# Side-chain chemistry at a minibinder interface with peptidase S24

The site on bacterial peptidase S24 poses a mixed chemical problem: aliphatic and aromatic side chains lie among charged loops and backbone groups available for hydrogen bonding. A binder must cover the nonpolar surface without stranding the polar groups. All structures and outcomes here are computed, with effects on binding estimated from modelled interfaces rather than measured.

Target sequence: MSISVLPRRRPLITDGSIASIHGLEIGAERSLPIFSMGVSAGFPSPAEDHLEGRLDLNEHLIPRPTSTFFVRAAGDSMIQAGIFDGDLLVVDRSIEQRKGRIVIASLHGEFTLKRLWQDGGQIELRPENENYESIKVTVDDAFAVWGVVTYVIHKL

Starting binder, a helical protein of 89 residues: LSLEDIVRIYNFGMNKAIDSGTTDALEKLRIFLRESVKEFRKVGVEPSEAQLKRGFLGFAQKFPSEEVFQEVLEHFEEIREEVKEELDQ

The predicted pose of the binder on its target:
């Protein structure tokens, strides 16, 4: 027996730490210059003299495209980890969640962005802001880790 | 087997279901169950229906609607038994 329904966009249910979730769209490759020059005050030099090579940001940031998705962070619960409202997060489903990783998780049907802590067979979801409380996860909770955050992209 | 190991196994199972590319919600459940039970058995554990269902509940938002997800859950034990028989062979 199969259940087949037309795809529909499901409303994002979150605790306020996530604004949106995006899939990867593969575009044209782009290689960009990388500079390795240390600061040499008083001696302006052409940037091209110090190129170490070229960088494709998709290749650099997304080593496993089929397991990668993106999350727009919201609010301030993770500011002590350097994640601010509106930041773009690169998330990889294939990375094993381990103690200390920042994760996108679902708890009781709500998406949340937290640091994963694991101690003595217990799991705790920790905000990176003293004004928020940690959440202890038990075997009775409807809990899943959806992916591990590998990069934060903060627009200045 | 720690809670963190159990959660890792569920994540592995759901990633296999997603990576299959299926749009069939019952097939997604079937793949999740097959791959998760296989991983539990590799470490000598036979997971209960309740344990597997609790893990699956964490992925409700991987389905198009709550209605679809609840409909899949109504077939959970049937599909779990089919998978178990498949793997026991």
């Amino acid at each position: 027996m199969s259940i087949s329904v037309l795809p529909r966009r499901r409303p994002l249910i979150t605790d306020g730490s996530i604004a949106s979730i995006h899939g990867l769209e593969i575009g044209a490759e782009r290689s960009l210059p990388i500079f390795s020059m240390g600061v040499s005050a008083g001696f302006p030099s052409p940037a091209e003299d110090h190129l170490e090579g070229r960088l494709d940001l998709n290749e650099h940031l997304i080593p496993r495209p089929t397991s990668t998705f993106f999350v727009r962070a919201a609010g301030d619960s993770m500011i002590q980890a350097g994640i601010f409202d509106g930041d773009l997060l690169v998330v990889d489903r294939s990375i094993e969640q381990r103690k200390g990783r920042i994760v996108i998780a679902s708890l009781h049907g709500e998406f949340t962005l937290k640091r994963l802590w694991q101690d003595g067979g217990q799991i705790e979801l920790r905000p990176e802001n003293e004004n928020y409380e940690s959440i202890k996860v038990t075997v009775d909770d409807a809990f899943a880790v959806w992916g591990v955050v590998t990069y934060v992209i903060h627009k200045l | 087997l720690s809670l963190e190991d159990i959660v890792r196994i569920y994540n592995f199972g759901m990633n296999k279901a997603i990576d299959s590319g299926t749009t069939d919600a019952l097939e997604k459940l079937r793949i999740f169950l097959r791959e998760s039970v296989k991983e539990f058995r590799k470490v000598g554990v036979e997971p209960s229906e309740a344990q597997l269902k609790r893990g699956f509940l964490g992925f409700a938002q991987k389905f198009p609607s709550e209605e679809v997800f609840q409909e899949v859950l109504e077939h959970f034990e049937e599909i779990r038994e089919e998978v178990k028989e498949e793997l026991d062979q």

Each variant is compared with the parent sequence, the best design up to that point.

## Helix 3 and the target's strands

Gly58Lys + Gln61Pro alters helix 3. Gly58 hydrogen-bonds through its backbone to target Ser106, while Gln61 bonds to the target's Gly109 backbone and lies against Phe111 and Trp146. The variant is predicted to impair binding, and no reliable complex emerges. Lysine may crowd a close backbone approach, and proline may distort the helix.

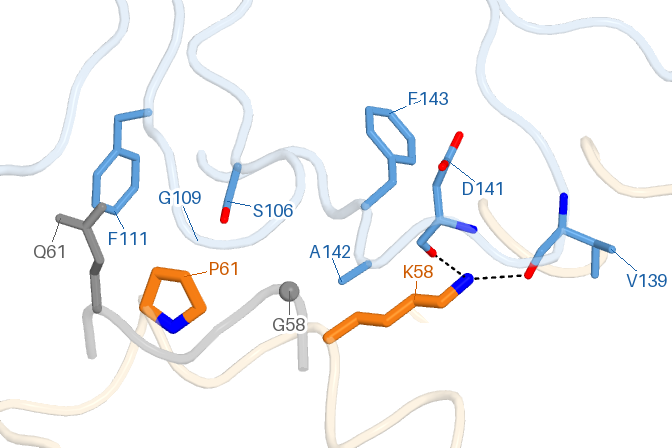
Gln61Pro and Gly58Lys near target Ser106, Gly109 and Phe111, with old side chains gray, new ones orange and target residues blue. Dashes in these pictures mark polar contacts in a single prediction; the text follows the consensus of the predictions, so the two can differ.

In Leu3Met + Arg54Asn + Leu57Arg, the original Leu3 of helix 1 rests on target Ile123, Thr138 and Val139. In helix 3, Arg54 meets target Asp140 and Leu57 grazes Ala142. Predicted binding is essentially unchanged, and the parent sequence stays. Met3 keeps leucine's contacts and adds a backbone bond to target Gly121. Arg57 leans on target Ala142 as Asn54 loosens its hold, so gains and losses may cancel.

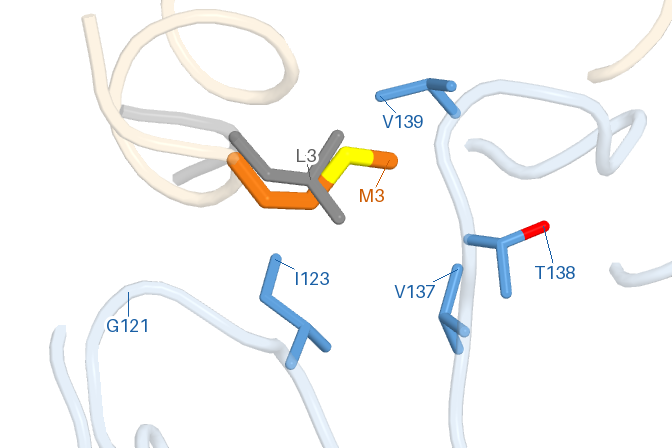
Leu3Met beside target Gly121, Ile123, Thr138 and Val139.

Arg54Phe + Pro64Ala replaces the arginine against target Asp140 and a loop proline against target Val5. By the model, this variant is less likely to bind, and its placement is uncertain. An aromatic ring plausibly suits the acidic loop poorly, although the two changes are not separated.

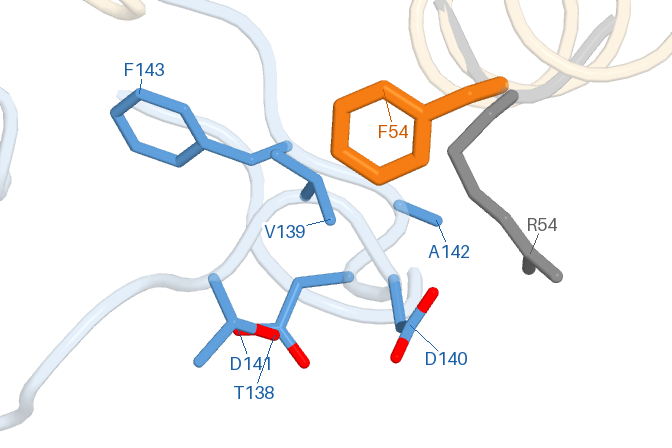
Arg54Phe, laid onto the parent pose, near target Asp140, Asp141 and Ala142.

## Helix 1 and the adjoining loop

Asn11Ile + Asp24Leu + Leu26Phe changes a helix 1 asparagine that skims target Arg93, Gln97 and Val145. Asp24, in the loop, and Leu26, in helix 2, contact the target's N-terminus, with Asp24 bonding to the Ile3 backbone. Predicted binding is weaker, with no dependable pose. Losing two polar side chains may remove useful hydrogen bonding.

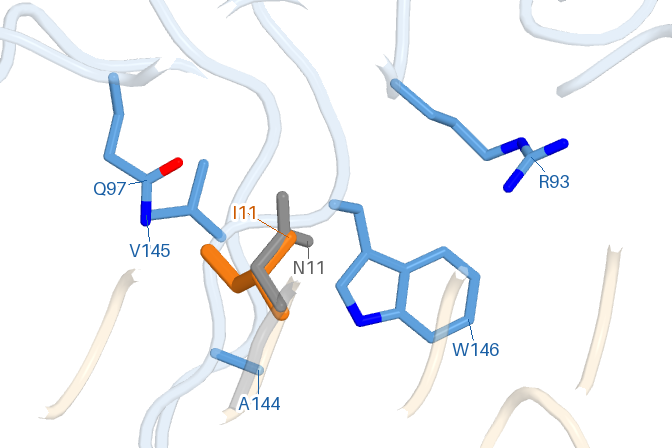
Asn11Ile, superposed on the parent pose, near target Arg93, Gln97 and Val145.

Glu4Gly + Arg8Pro + Ile18Val falls entirely within helix 1. Glu4 contacts target Gln118 and Ile123, Arg8 meets Glu96 and the Gln97 backbone, and Ile18 rests on Arg93. The variant is inferior by the score and cannot be placed with confidence. Glycine and proline both disfavor helices, so this contact face may be destabilized.

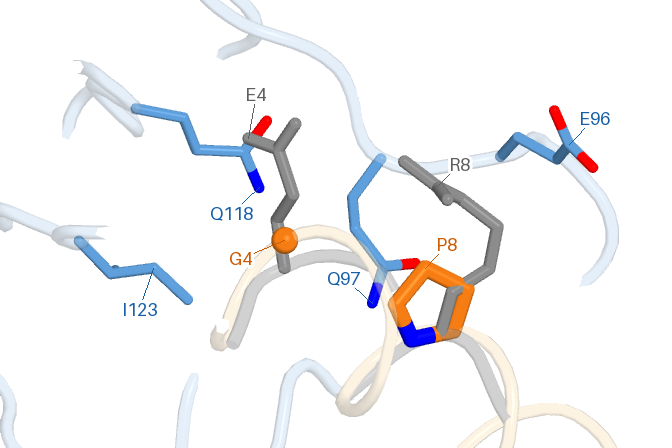
Glu4Gly and Arg8Pro, laid onto the parent pose, near target Glu96, Gln97, Gln118 and Ile123.

Leu3Phe + Asp24Lys + Ala25Val replaces the leucine beside target Ile123 and Val139, along with two residues that bond to the backbone of target Ile3. It is predicted to bind more weakly, again without a trustworthy pose. Phenylalanine may fit poorly where leucine and methionine are accommodated, or the other changes may disturb the N-terminal contact.

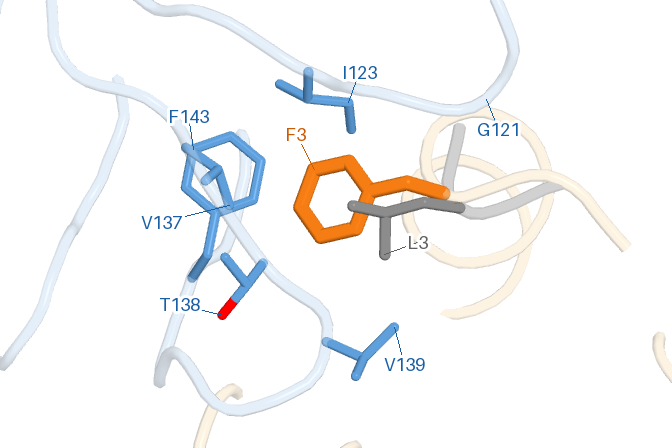
Leu3Phe, superposed on the parent pose, among target Ile123, Val137 and Val139.

Glu4Trp + Tyr10Arg exchanges the glutamate beside target Gln118 and Ile123 and a helix 1 tyrosine with no persistent contact. Predicted binding is much stronger, and this becomes the parent sequence. Trp4 spreads across target Gln97, Arg98, Lys99, Leu116, Gln118 and Ile123, its backbone bonding to Gln97. Binder Arg10 bonds to the target's Phe143 backbone. The broad indole probably covers nonpolar surface that glutamate cannot, though either change may contribute.

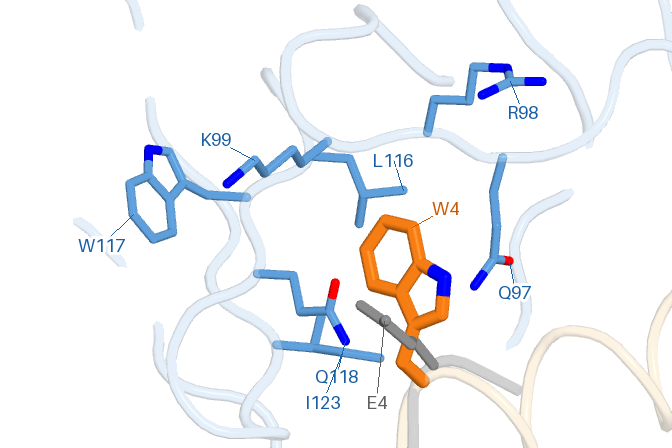
Glu4Trp with target Gln97, Arg98, Lys99, Leu116, Gln118 and Ile123.

## Contacts around target Arg10 and Trp146

In Arg10Trp + Gln61Trp + Ser65Tyr, the outgoing arginine bonds to target Phe143. Gln61 here bonds to target Arg8 and lies against Phe111 and Trp146, while loop residue Ser65 brushes target Arg10. The variant is predicted to impair binding severely. Trp61 keeps the aromatic contacts and Tyr65 reaches target Pro7, Arg8 and Arg9, but the hydrogen bonds at binder positions 10 and 61 vanish, as do bonds from Arg54 and Gly58. Added bulk apparently cannot replace them.

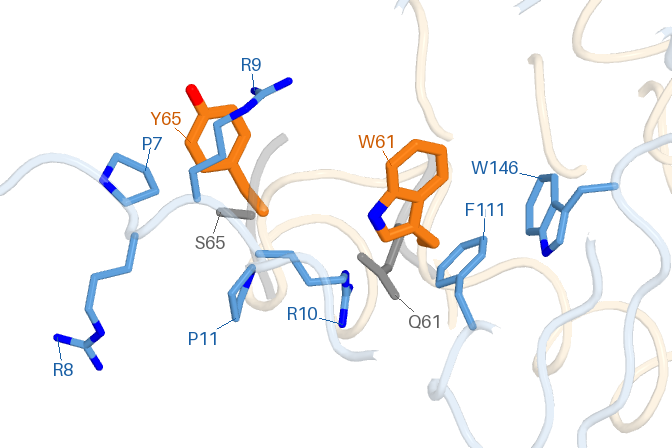
Gln61Trp and Ser65Tyr near target Pro7, Arg8, Arg9, Phe111 and Trp146.

Thr23Gly + Leu57Glu + Glu66Asp changes a loop threonine lacking stable contacts, the leucine on target Ala142, and a helix 4 glutamate salt-bridged to target Arg10. It is predicted to bind more tightly, and all three changes are carried forward. Asp66 preserves the salt bridge, Glu57 only grazes target Ala142, and Gly23 remains unengaged. These contacts do not explain the gain.

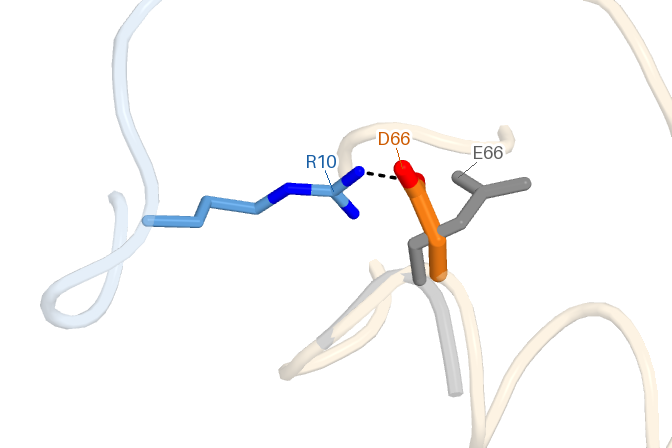
Glu66Asp beside target Arg10.

Gln61Met + Phe63Trp replaces a glutamine now bonded to the backbones of target Ile13 and Gly109, and a loop phenylalanine whose backbone bonds to target Arg10. The model finds it far less likely to bind. Trp63 retains its bond, and Met61 lies against target Arg10, Phe111 and Trp146 but loses both of glutamine's. As with tryptophan at 61, the missing amide is a plausible cause.

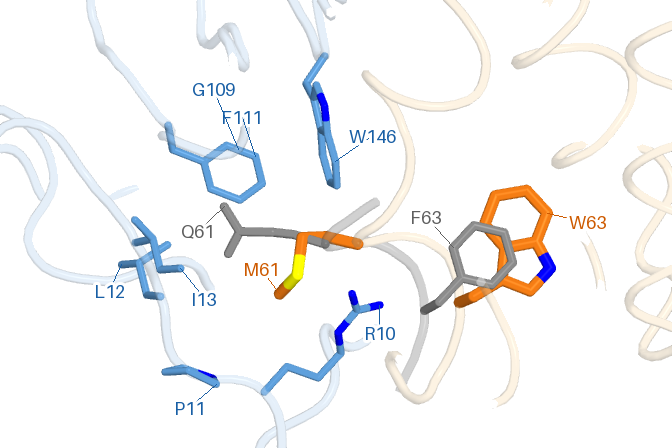
Gln61Met and Phe63Trp near target Arg10, Ile13, Gly109, Phe111 and Trp146.

## The joint face of helices 1 and 3

Trp4Glu + Ile18Leu + Gly58Ala alters the tryptophan spanning target Gln97 to Lys99 and Leu116, the isoleucine on Arg93, and the glycine bonded to Ser106 and Trp146. Predicted binding is far weaker. Glu4 reaches only target Gln118, Gly121 and Ile123, Leu18 scarcely meets Arg93, and binder Arg8 loses its salt bridge to Glu96. Ala58 keeps its bonds and gains contacts, so loss of the indole is the likeliest explanation.

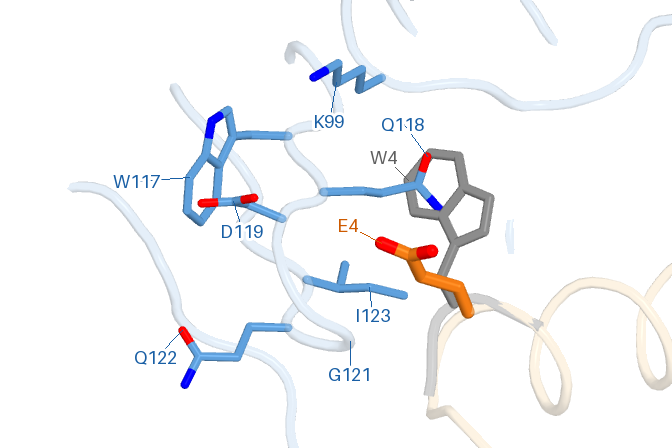
Trp4Glu near target Lys99, Gln118, Gly121 and Ile123.

Val7Leu + Arg54Asn + Ser65Tyr involves a helix 1 valine against target Ile123 and Phe143, and the serine near target Arg10. Arg54 now runs along target Asp140 to Ala142 and forms a backbone bond with Phe143. The variant is markedly inferior by the score. Leu7 keeps valine's partners and Tyr65 again reaches target Pro7 to Arg9, but Asn54 loses Ala142 and Phe143, and bonds from binder Trp4 and Arg8 disappear. Since Asn54 was tolerated earlier alongside Arg57, its effect may depend on context, or the other changes may dominate.

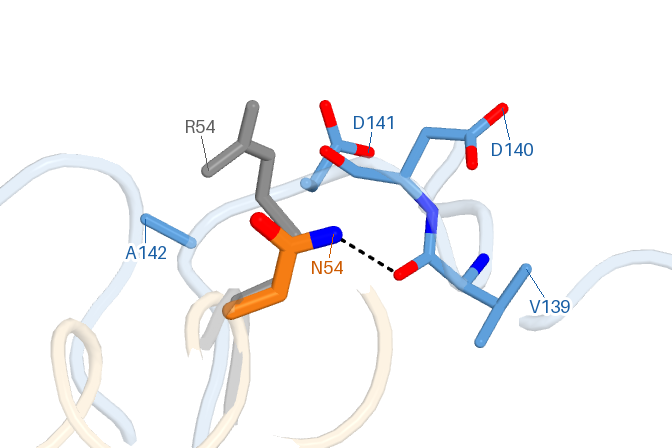
Arg54Asn beside target Val139, Asp140, Asp141 and Ala142.

In Asn11Leu + Asp66Glu, the original asparagine now bonds to target Gln97 and the Val145 backbone, while the aspartate pairs with target Arg10. The variant is predicted to bind much more weakly, and its pose is unresolved. Glu66 formed that salt bridge in earlier parents, so suspicion falls on Leu11, whose side chain cannot hydrogen-bond.

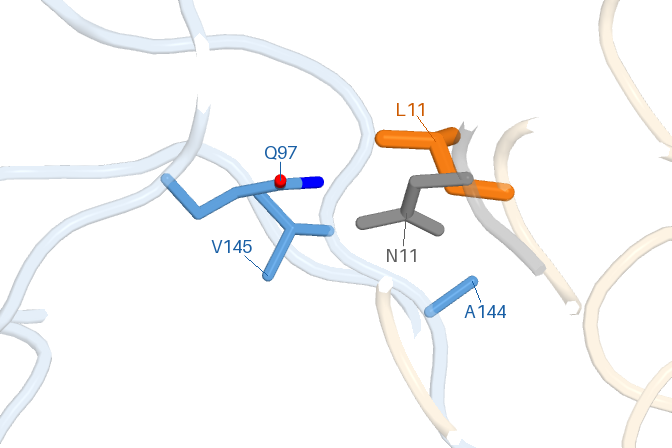
Asn11Leu near target Gln97, Ala144 and Val145.

## Helix 3 and the following loop

Ala50Ser + Lys62Leu + Pro64Ala changes a helix 3 alanine without lasting contacts, a lysine against target Trp146, and the proline now skimming target Arg8 and Arg10. It is predicted to improve binding and becomes the parent sequence. Leu62 still contacts target Trp146, while Ser50 and Ala64 make little or no contact. Leucine may suit the indole better than a charged lysine, but the contacts leave the cause open.

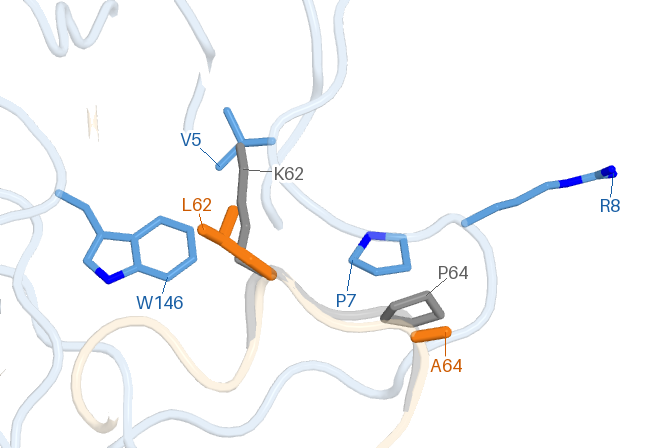
Lys62Leu and Pro64Ala near target Pro7, Arg8 and Trp146.

Arg10Glu + Asn11Lys + Phe63Tyr replaces binder residues bonded, respectively, to target Phe143, to Gln97 and Val145, and to Arg10. By the model, it is much less likely to bind, and it adopts a different pose. Glu10 and Lys11 lose those bonds, while Tyr63 moves against target Leu6, Pro7 and Gly23. Helix 1 has probably lost its polar anchoring.

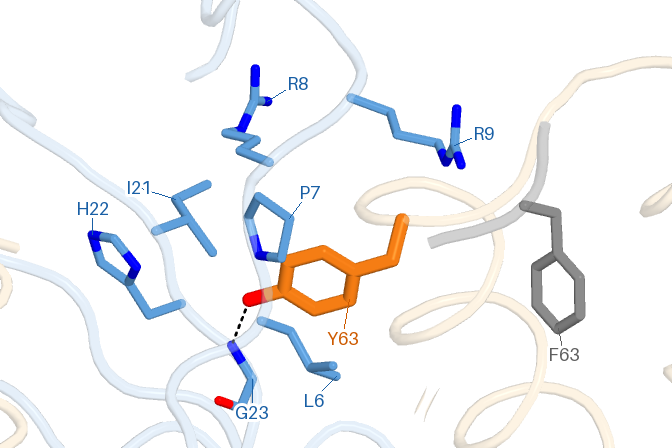
Phe63Tyr, with the old binder laid onto the new pose, near target Leu6, Pro7 and Gly23.

## What the target asks of a binder

The best design combines Glu4Trp + Tyr10Arg, Thr23Gly + Leu57Glu + Glu66Asp and Ala50Ser + Lys62Leu + Pro64Ala. Its predicted binding is much stronger than at the start, and its interface is modelled with confidence.

Final sequence: LSLWDIVRIRNFGMNKAIDSGTGDALEKLRIFLRESVKEFRKVGVEPSESQLKRGFEGFAQLFASDEVFQEVLEHFEEIREEVKEELDQ

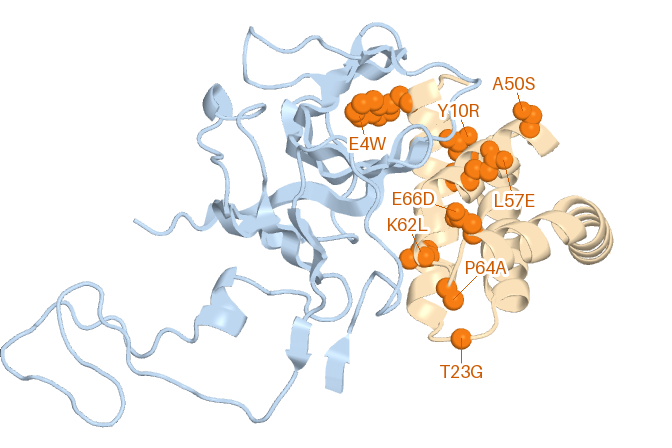
The final complex, with the target pale blue, the binder pale orange and side chains that differ from the start as orange spheres.

On helix 1, the predictions favor a broad aromatic at position 4 and aliphatic residues at 3 and 7, around target Ile123. They also favor hydrogen-bonding side chains, Arg10 and Asn11, facing the target's Phe143 and Val145 backbones. The design retains Arg8 against target Glu96, and Asn15, Ile18 and Asp19 against target Arg93.

From helix 3 onward, the favored pattern is Arg54 along the acidic loop, a small residue at 58, Gln61 bonding to the target backbone, Phe59 and Leu62 against target Trp146, and a carboxylate at 66 for target Arg10.

The predictions argue against proline within the contacting helices and against replacing the polar groups at binder positions 10, 11 and 61 with nonpolar bulk. Because every variant combines changes, these preferences remain inferences.